Mutations in an antibody Fv against a Bacillaceae NUDIX domain-containing protein

The starting design is an antibody Fv that sits across the C-terminal end and neighbouring strands of a NUDIX domain-containing protein from Bacillaceae. Nothing here is measured in a laboratory: structures and outcomes alike are computed.

Target: MYPRAKSLGLVIHKDLLLLEQYKGKHSNGEGNFYRPLGGTIEFGERSDWTVNREFKEELGTEVIIQRYLTCLENIFKINGDVGHEIFQIYLVDLKEEWMYDKPYLEVKEGTRFYKAHWVPIRKVLDGNEFIYPEGLTQIIKNYVLF

Starting design: VH: QVQLQESGPGLVKPSETLSLTCTVSGFYSIIRYDHWVRQAPGKGLEWLGVINVAGGTLYNTPFTSRLTISVDTSKNQFSLKLSSVTAADTAVYYCARLGLPNPLHWGQGTLVTVSS VL: EIVLTQSPDFQSVTPKEKVTITCRASQSVFQSLHWYQQKPDQSPKLLIKHASILESGIPSRFSGSGSGTDFTLTINSLEAEDAATYYCQQRYDPRLTFGQGTKLEIK

Predicted starting complex, target first:
């Protein structure tokens, strides 16, 4: 049993964040919640390579790394079992500029399809939309404010 | 299409305050960074400082005591004040805006001469 | 502070030749490195964004490459109108920095 290492790409366009929507139970209740796109860091893979590979696989675009933001660590319990995730967070731009004009983007993960939505950043900062992993809202606030 | 225009006096006396305003037309975002850059005659580009939409600032170290950058979001403007100027402050002053994911958008520049 | 060092400082070049200008960053800026052209009495003009993406309206003889700390601007067949000063600029850090500039002149 060992920590799961992941890398996430935060995409900011105007006043919007590109986020994958989830439904269910989460730390702040039940309903919709969101997370940036990305995925598992494979053995021998640098986390910046991971975020580019995951965006290529899931959205069909390479990304441009603008900035390494931080490392977030979540340790939690589900049904008595300890979960442990370590996230490398990058600020990225989509290389395919036409994707910024879509109302949402289709996300392919294996044989399943999900949607990534352009979520107003103000709703995240005001607490009207929940974003994960925990701590990410504060990282976004710090970046917006410096 | 984003356009930036510098305005202000082209001549400033030594020891006085240089004051410029940048007026921006076109789209803007709550995540944006408004910069001032200058270029002395025959010299390279020198970054002066940046302001975000919330009024947070970062200044280039040599200018920390003399430089004030401010923003007026209602007019889509940001301003530069550089106090206690000398002939060394003679330069073309550029304003520039960064709004992700786009690169910097530059104004035309305005020459400010510090002379008696 | 991220220091950008360009090479060369100056180059006199024959038309139709290939020109290479380098920019080295004191720390990784990933792909957040941009190239500008500046002619006398003009504001800087963006040529290459994000290290390698050609800006719209810029001739295809211009190209950029690199990532991390080492970057190159290439002009594959120099035209007389390319006589200018060229700057690299990073924006990985909100405290922007510029290379010292590379002046190209026509022989």
């Amino acid at each position: 049993m060992y920590p799961r290492a992941k890398s996430l790409g935060l995409v900011i366009h105007k006043d919007l964040l590109l986020l994958e929507q989830y439904k269910g139970k989460h730390s702040n209740g039940e309903g919709n919640f969101y997370r940036p796109l990305g995925g598992t860091i494979e053995f021998g893979e640098r986390s910046d390579w991971t975020v580019n590979r995951e965006f290529k696989e899931e959205l069909g675009t390479e990304v441009i790394i603008q900035r390494y933001l931080t490392c977030l660590e979540n340790i939690f319990k589900i049904n008595g079992d300890v979960g442990h995730e370590i996230f490398q967070i990058y600020l990225v731009d989509l290389k395919e500029e036409w994707m910024y004009d879509k109302p949402y983007l289709e996300v392919k993960e294996g044989t399943r399809f999900y949607k990534a939505h352009w979520v107003p950043i103000r709703k995240v900062l005001d607490g009207n939309e929940f974003i994960y992993p925990e701590g990410l809202t504060q990282i976004i606030k710090n970046y917006v404010l410096f | 299409q984003v356009q930036l225009q510098e305005s202000g006096p082209g001549l400033v006396k030594p020891s006085e305050t240089l004051s410029l305003t940048c007026t921006v037309s076109g789209f803007y975002s709550i995540i944006r960074y408004d910069h001032w850059v200058r270029q002395a005659p025959g010299k390279g580009l020198e970054w002066l400082g940046v302001i975000n939409v919330a009024g947070g600032t970062l200044y280039n170290t040599p200018f920390t005591s003399r430089l004030t950058i401010s923003v007026d979001t209602s007019k889509n403007q940001f301003s530069l004040k550089l106090s206690s100027v000398t002939a060394a402050d003679t330069a073309v002053y550029y304003c520039a805006r960064l709004g992700l994911p786009n690169p910097l958008h530059w104004g035309q520049g305005t020459l400010v001469t510090v002379s008696s | 502070e991220i220091v950008l060092t360009q090479s060369p400082d100056f180059q006199s070049v024959t038309p139709k030749e290939k020109v290479t200008i380098t920019c080295r960053a004191s720390q990784s800026v990933f792909q957040s490195l941009h190239w500008y052209q500046q002619k006398p009495d003009q504001s800087p003009k963006l040529l290459i964004k994000h290290a390698s993406i050609l800006e719209s309206g810029i001739p295809s003889r211009f190209s950029g490459s690199g990532s991390g700390t080492d970057f190159t601007l290439t002009i594959n067949s120099l035209e007389a109108e390319d006589a200018a000063t060229y700057y690299c600029q990073q924006r990985y850090d909100p405290r922007l920095t510029f290379g010292q500039g590379t002046k190209l002149e026509i022989k």

Binder residues carry H: or L: for the heavy or light chain, and target residues have no prefix. Numbering is sequential along each chain. CDR-H1 meets Ile12, Asp15 and the final helix, CDR-H2 surrounds the terminal Phe146, and CDR-H3 reaches Asp93, Tyr100 and Tyr143. The light chain covers the strand from Ile64 to Arg67, and L:Lys49 forms a salt bridge with Glu97.

The first mutant is H:Pro101Tyr/L:Ile53Thr/L:Arg91Asn. H:Pro101 rests on Asp93 and Tyr100, L:Ile53 contacts Ile64 and Lys95, and L:Arg91 grazes Gln66 and Asp93. Carrying these mutations, the Fv is predicted to bind far more weakly than the starting design, which remains the running best. The tyrosine hydrogen-bonds to the Ile12 and Val92 backbones, but L:Thr53 loses its hold on the target. No single mutation can be blamed.

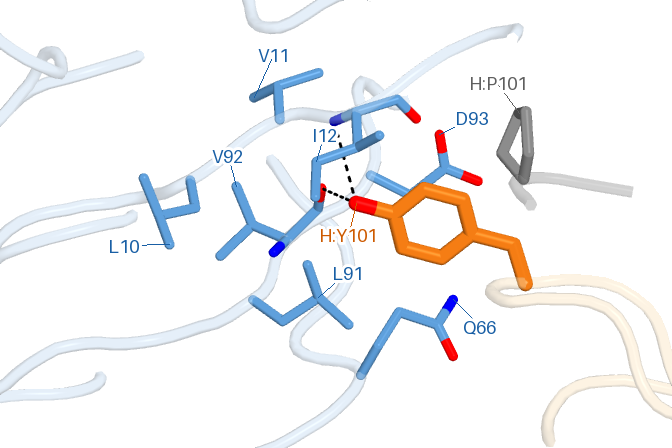
H:Pro101Tyr near Ile12, Val92 and Asp93, with the old side chain gray, the new one orange and target residues blue. Dashes in these pictures mark polar contacts in a single prediction; the text goes by what most predictions agree on, which may be fewer bonds.

L:Tyr92Phe removes the hydroxyl from a ring lying against Gln66 and Arg67. When it is introduced, predicted binding is greatly weakened. Phenylalanine keeps both contacts, and the only loss is between L:Phe30 and Tyr90. The hydroxyl may suit this polar patch, but the contacts do not explain so large an effect.

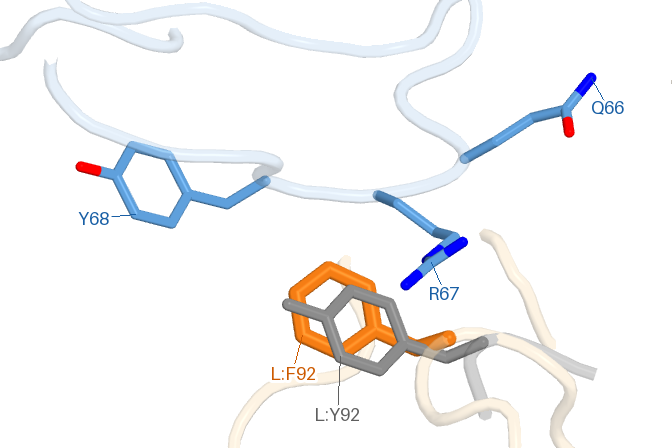
L:Tyr92Phe beside Gln66, Arg67 and Tyr68.

In H:Asn102Ser/L:Pro94Tyr, the original asparagine has no stable contact and the proline only brushes Arg67 and Phe146. The computed outcome is positive for binding, and this mutant becomes the running best. L:Tyr94 lies against both residues and hydrogen-bonds to the Tyr143 and Val144 backbones, plausibly because its long, hydroxyl-tipped side chain reaches the helix end. H:Ser102 stays off the target, but its loop gains contacts with His13 and Lys14, so either mutation may contribute.

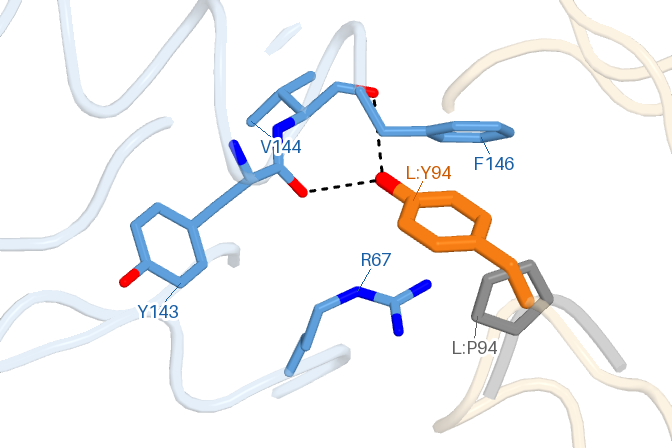
L:Pro94Tyr with Arg67, Tyr143, Val144 and Phe146.

H:Tyr33Glu replaces a residue that now bonds to the Val144 backbone and touches Phe146. With glutamate, the Fv is expected to bind about as well as the running best, and the mutation is not kept. A new salt bridge to Arg67 may offset the loss of the ring contact and of hydrogen bonds to Val144 and Lys14.

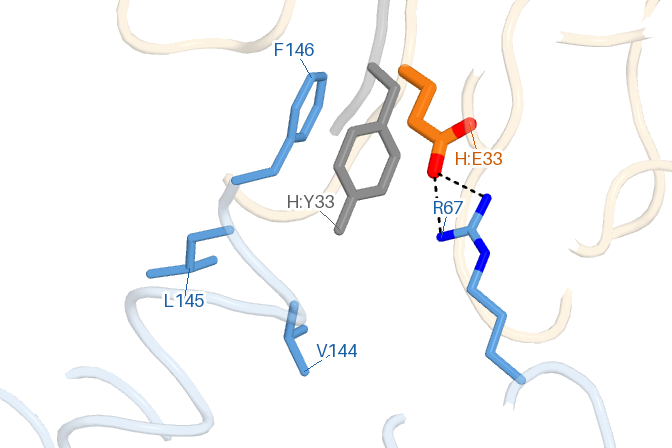
H:Tyr33Glu with Arg67, Val144 and Phe146.

H:Val53Pro/L:Ser32Asn changes a valine with no lasting contact and a serine at the fringe of Ile65 and Gln66. When the pair is introduced, modelled binding is essentially unchanged, and the running best stands. L:Asn32 hydrogen-bonds to the backbone and side chain of Gln66, while the proline finds no partner. The new bonds may merely replace bonds to water.

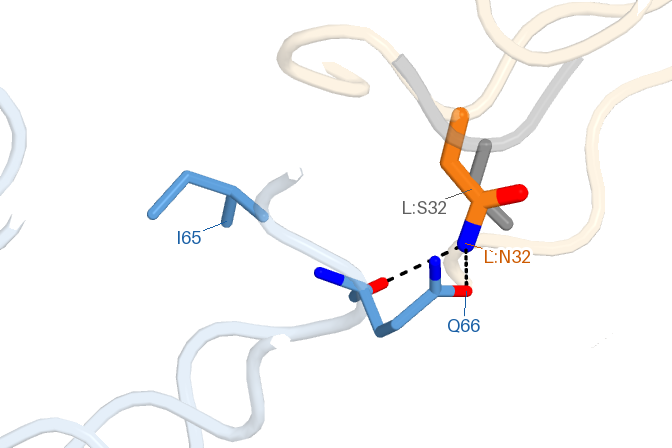
L:Ser32Asn beside Ile65 and Gln66.

H:Ile31Lys/L:His50Met alters an isoleucine nestled among Ile12, Ile121 and Leu145, and a histidine that touches Ile64 and hydrogen-bonds to Gln66. The computed outcome is strongly negative for binding. The Fv cannot be placed reliably, so its new contacts are unknown. A charge in a hydrophobic patch and the removal of a polar partner for Gln66 are both plausible causes.

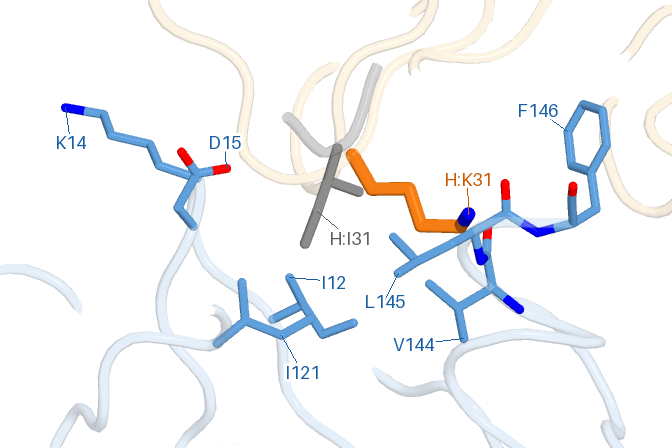
H:Ile31Lys, laid onto the earlier design's pose, near Ile12, Ile121 and Leu145.

H:Val50Pro affects a residue in only glancing contact with Phe146. Carrying it, the Fv is predicted to be a much weaker binder than the running best. The proline makes no steady contact, and although L:Arg91 gains a bond to Gln66, the heavy chain loses contacts with Val144, Lys14 and His13. Proline lacks a backbone amide hydrogen and may distort the strand supporting these loops.

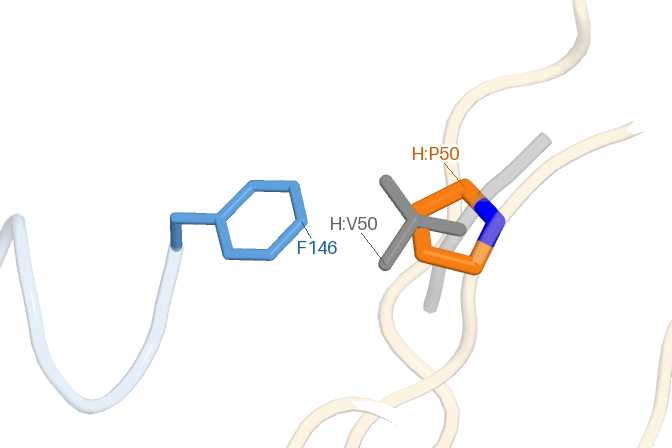
H:Val50Pro near Phe146.

H:Ile31Lys/L:Phe30Ile again replaces the isoleucine facing Ile12, Ile121 and Leu145, along with a ring resting on Asp48, Ile65 and Tyr90. When both enter the running best, predicted binding falls sharply. No dependable pose emerges. The recurring lysine is a reasonable suspect, although it is not tested alone.

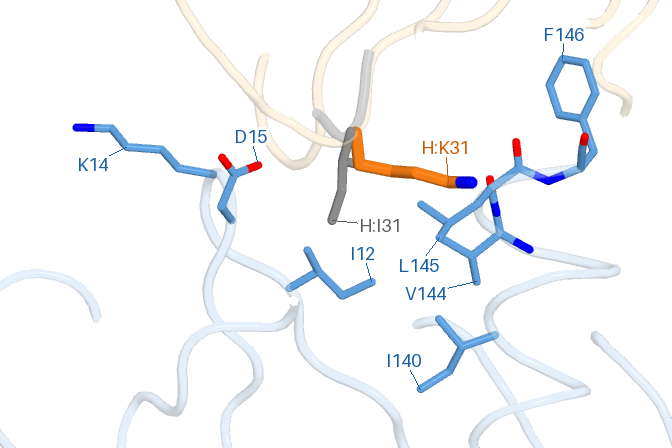
H:Ile31Lys, overlaid on the earlier design's pose, with Ile12, Asp15, Val144 and Leu145.

L:Phe30Val/L:Ser32Lys removes the same ring from Asp48, Ile65 and Tyr90 and lengthens the serine bordering Ile65 and Gln66. Against the running best, the computed effect on binding is strongly unfavorable. The binding geometry is again uncertain. Valine may be too short to replace the ring, or lysine may crowd the strand.

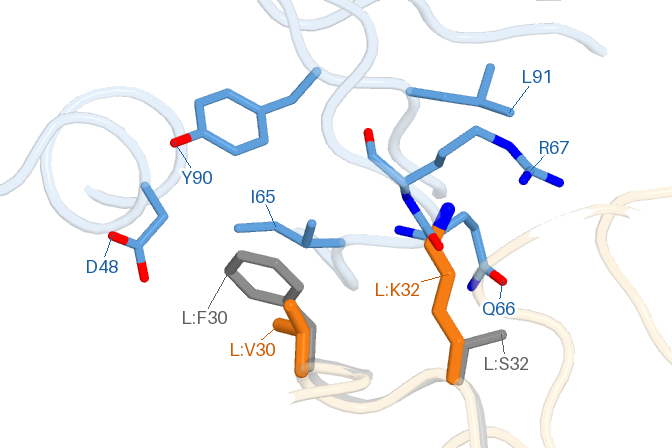
L:Phe30Val/L:Ser32Lys, placed on the earlier design's pose, near Asp48, Ile65, Gln66 and Tyr90.

L:His50Ile/L:Asp93Tyr replaces the histidine engaging Ile64 and Gln66 and an aspartate that skims Arg67. With these mutations, the Fv is expected to bind far more weakly, and it has no well-defined placement. Like methionine, isoleucine is a poor substitute for a hydrogen-bonding histidine, though the bulky tyrosine could also be responsible.

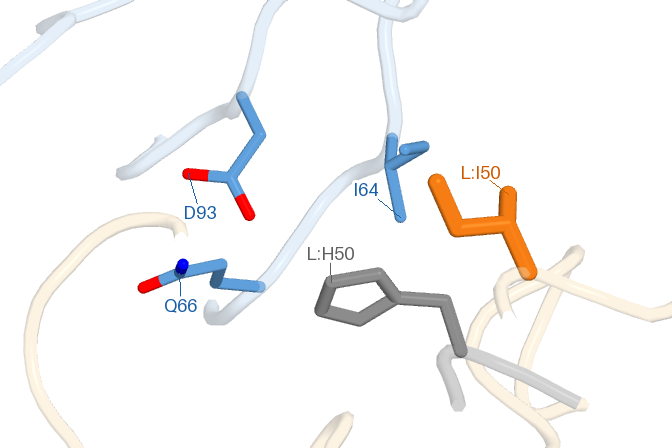
L:His50Ile with target residues Ile64, Gln66 and Asp93.

In H:Ile31Val/H:Asn52Ser/H:Leu58Ile, the old isoleucine contacts Ile12, Ile121 and Leu145, the asparagine bonds to the Leu145 backbone and touches Phe146, and the leucine just reaches Phe146. When these mutations are introduced, predicted binding improves, and all are carried forward. H:Val31 retains Ile12 and Leu145, H:Ser52 bonds to the backbones of Leu145 and Phe146, and H:Ile58 settles against Phe146. H:Gly56 also gains a backbone bond to Phe146. The smaller serine may let the target's tail come closer, but the individual contributions are unresolved.

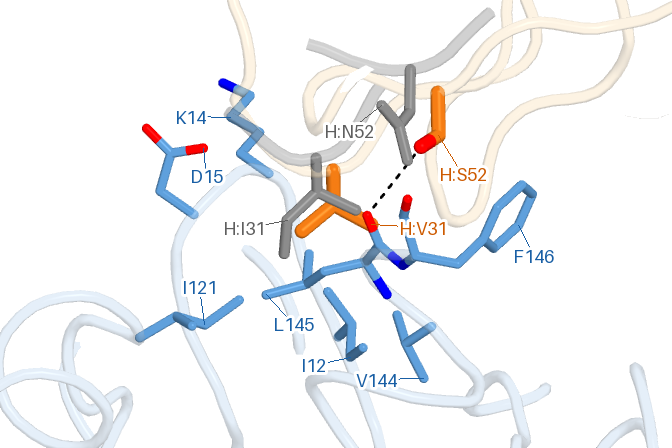
H:Ile31Val/H:Asn52Ser near Ile12, Ile121, Leu145 and Phe146.

H:Val53Pro now returns alone, at a valine that still lacks a stable contact. The computed outcome is positive for binding, giving a new running best. The proline rests on Leu145, while neighbouring H:Ala54 gains a backbone bond to Leu145 and contact with Phe146. Proline may hold the loop in a shape that fits the tail. Its earlier neutral appearance suggests that the benefit depends on the intervening heavy-chain mutations, or that L:Ser32Asn masks it.

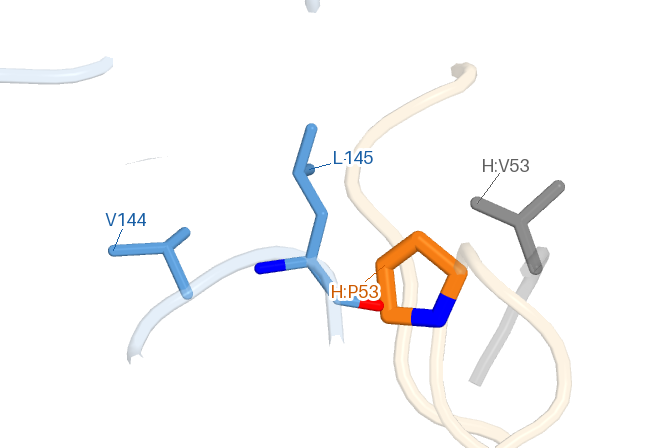
H:Val53Pro beside Val144 and Leu145.

H:Ala54Val/L:Ser32His/L:Tyr92Ala changes the alanine against Leu145 and Phe146, the serine near Ile65 and Gln66, and a tyrosine that covers Gln66 and Arg67 and now bonds to Arg67 and the Tyr68 backbone. Carrying them, the Fv is predicted to be a far weaker binder. H:Val54 preserves the alanine's contacts and L:His32 meets Gln66, but L:Ala92 scarcely reaches the strand, and H:Gly56 loses its bond. Removing the tyrosine is a likely cause, consistent with L:Tyr92Phe, though it is not isolated here.

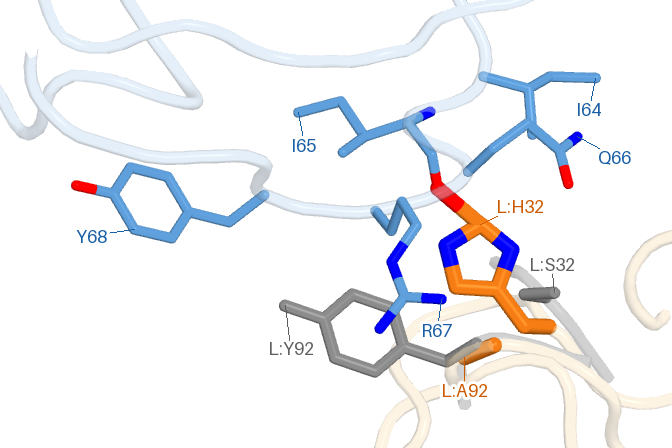
L:Tyr92Ala/L:Ser32His along Ile64 to Tyr68.

H:Ser52Asn/H:Gly56Asn replaces the serine bonded to the Leu145 and Phe146 backbones and the glycine paired with the Phe146 backbone. When they are introduced, modelled binding is greatly weakened, and neither is kept. Both asparagines still hydrogen-bond to the tail, but H:Pro53 leaves Leu145, and H:Ala54 loses its Leu145 bond and Phe146 contact. The larger side chains may push the loop out of register.

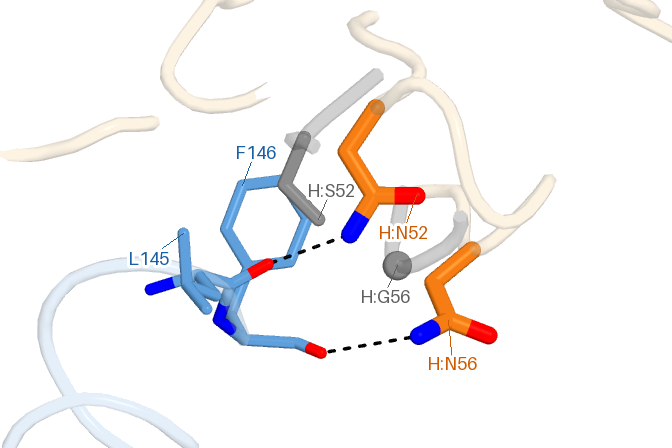
H:Ser52Asn/H:Gly56Asn with Leu145 and Phe146.

The best design overall carries H:Ile31Val/H:Asn52Ser/H:Val53Pro/H:Leu58Ile/H:Asn102Ser/L:Pro94Tyr. It has a confidently modelled interface and is predicted to bind far better than the start.

Final design: VH: QVQLQESGPGLVKPSETLSLTCTVSGFYSIVRYDHWVRQAPGKGLEWLGVISPAGGTIYNTPFTSRLTISVDTSKNQFSLKLSSVTAADTAVYYCARLGLPSPLHWGQGTLVTVSS VL: EIVLTQSPDFQSVTPKEKVTITCRASQSVFQSLHWYQQKPDQSPKLLIKHASILESGIPSRFSGSGSGTDFTLTINSLEAEDAATYYCQQRYDYRLTFGQGTKLEIK

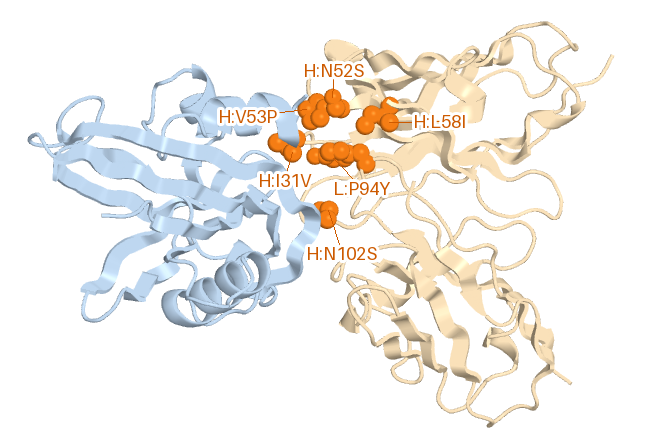
The final complex, with the target pale blue, the binder pale orange and side chains that differ from the start as orange spheres.

The predictions favor a binder that grips the Leu145 and Phe146 tail through backbone hydrogen bonds and compact hydrophobic contacts, supplied together by H:Ser52, H:Pro53, H:Ala54, H:Gly56 and H:Ile58. They also favor an aliphatic residue at H:31 against Ile12, tyrosine at L:94 bridging Arg67 and the helix end, and tyrosine with its hydroxyl at L:92. The best design retains aromatic L:Phe30, hydrogen-bonding L:His50 and compact H:Pro101, although their replacements are tested only in combination. The clearest things to avoid are proline at H:50 and phenylalanine at L:92. Combined mutants also argue against lysine at H:31, smaller aliphatic residues at L:30, nonpolar residues at L:50, and enlarging H:52 and H:56 together.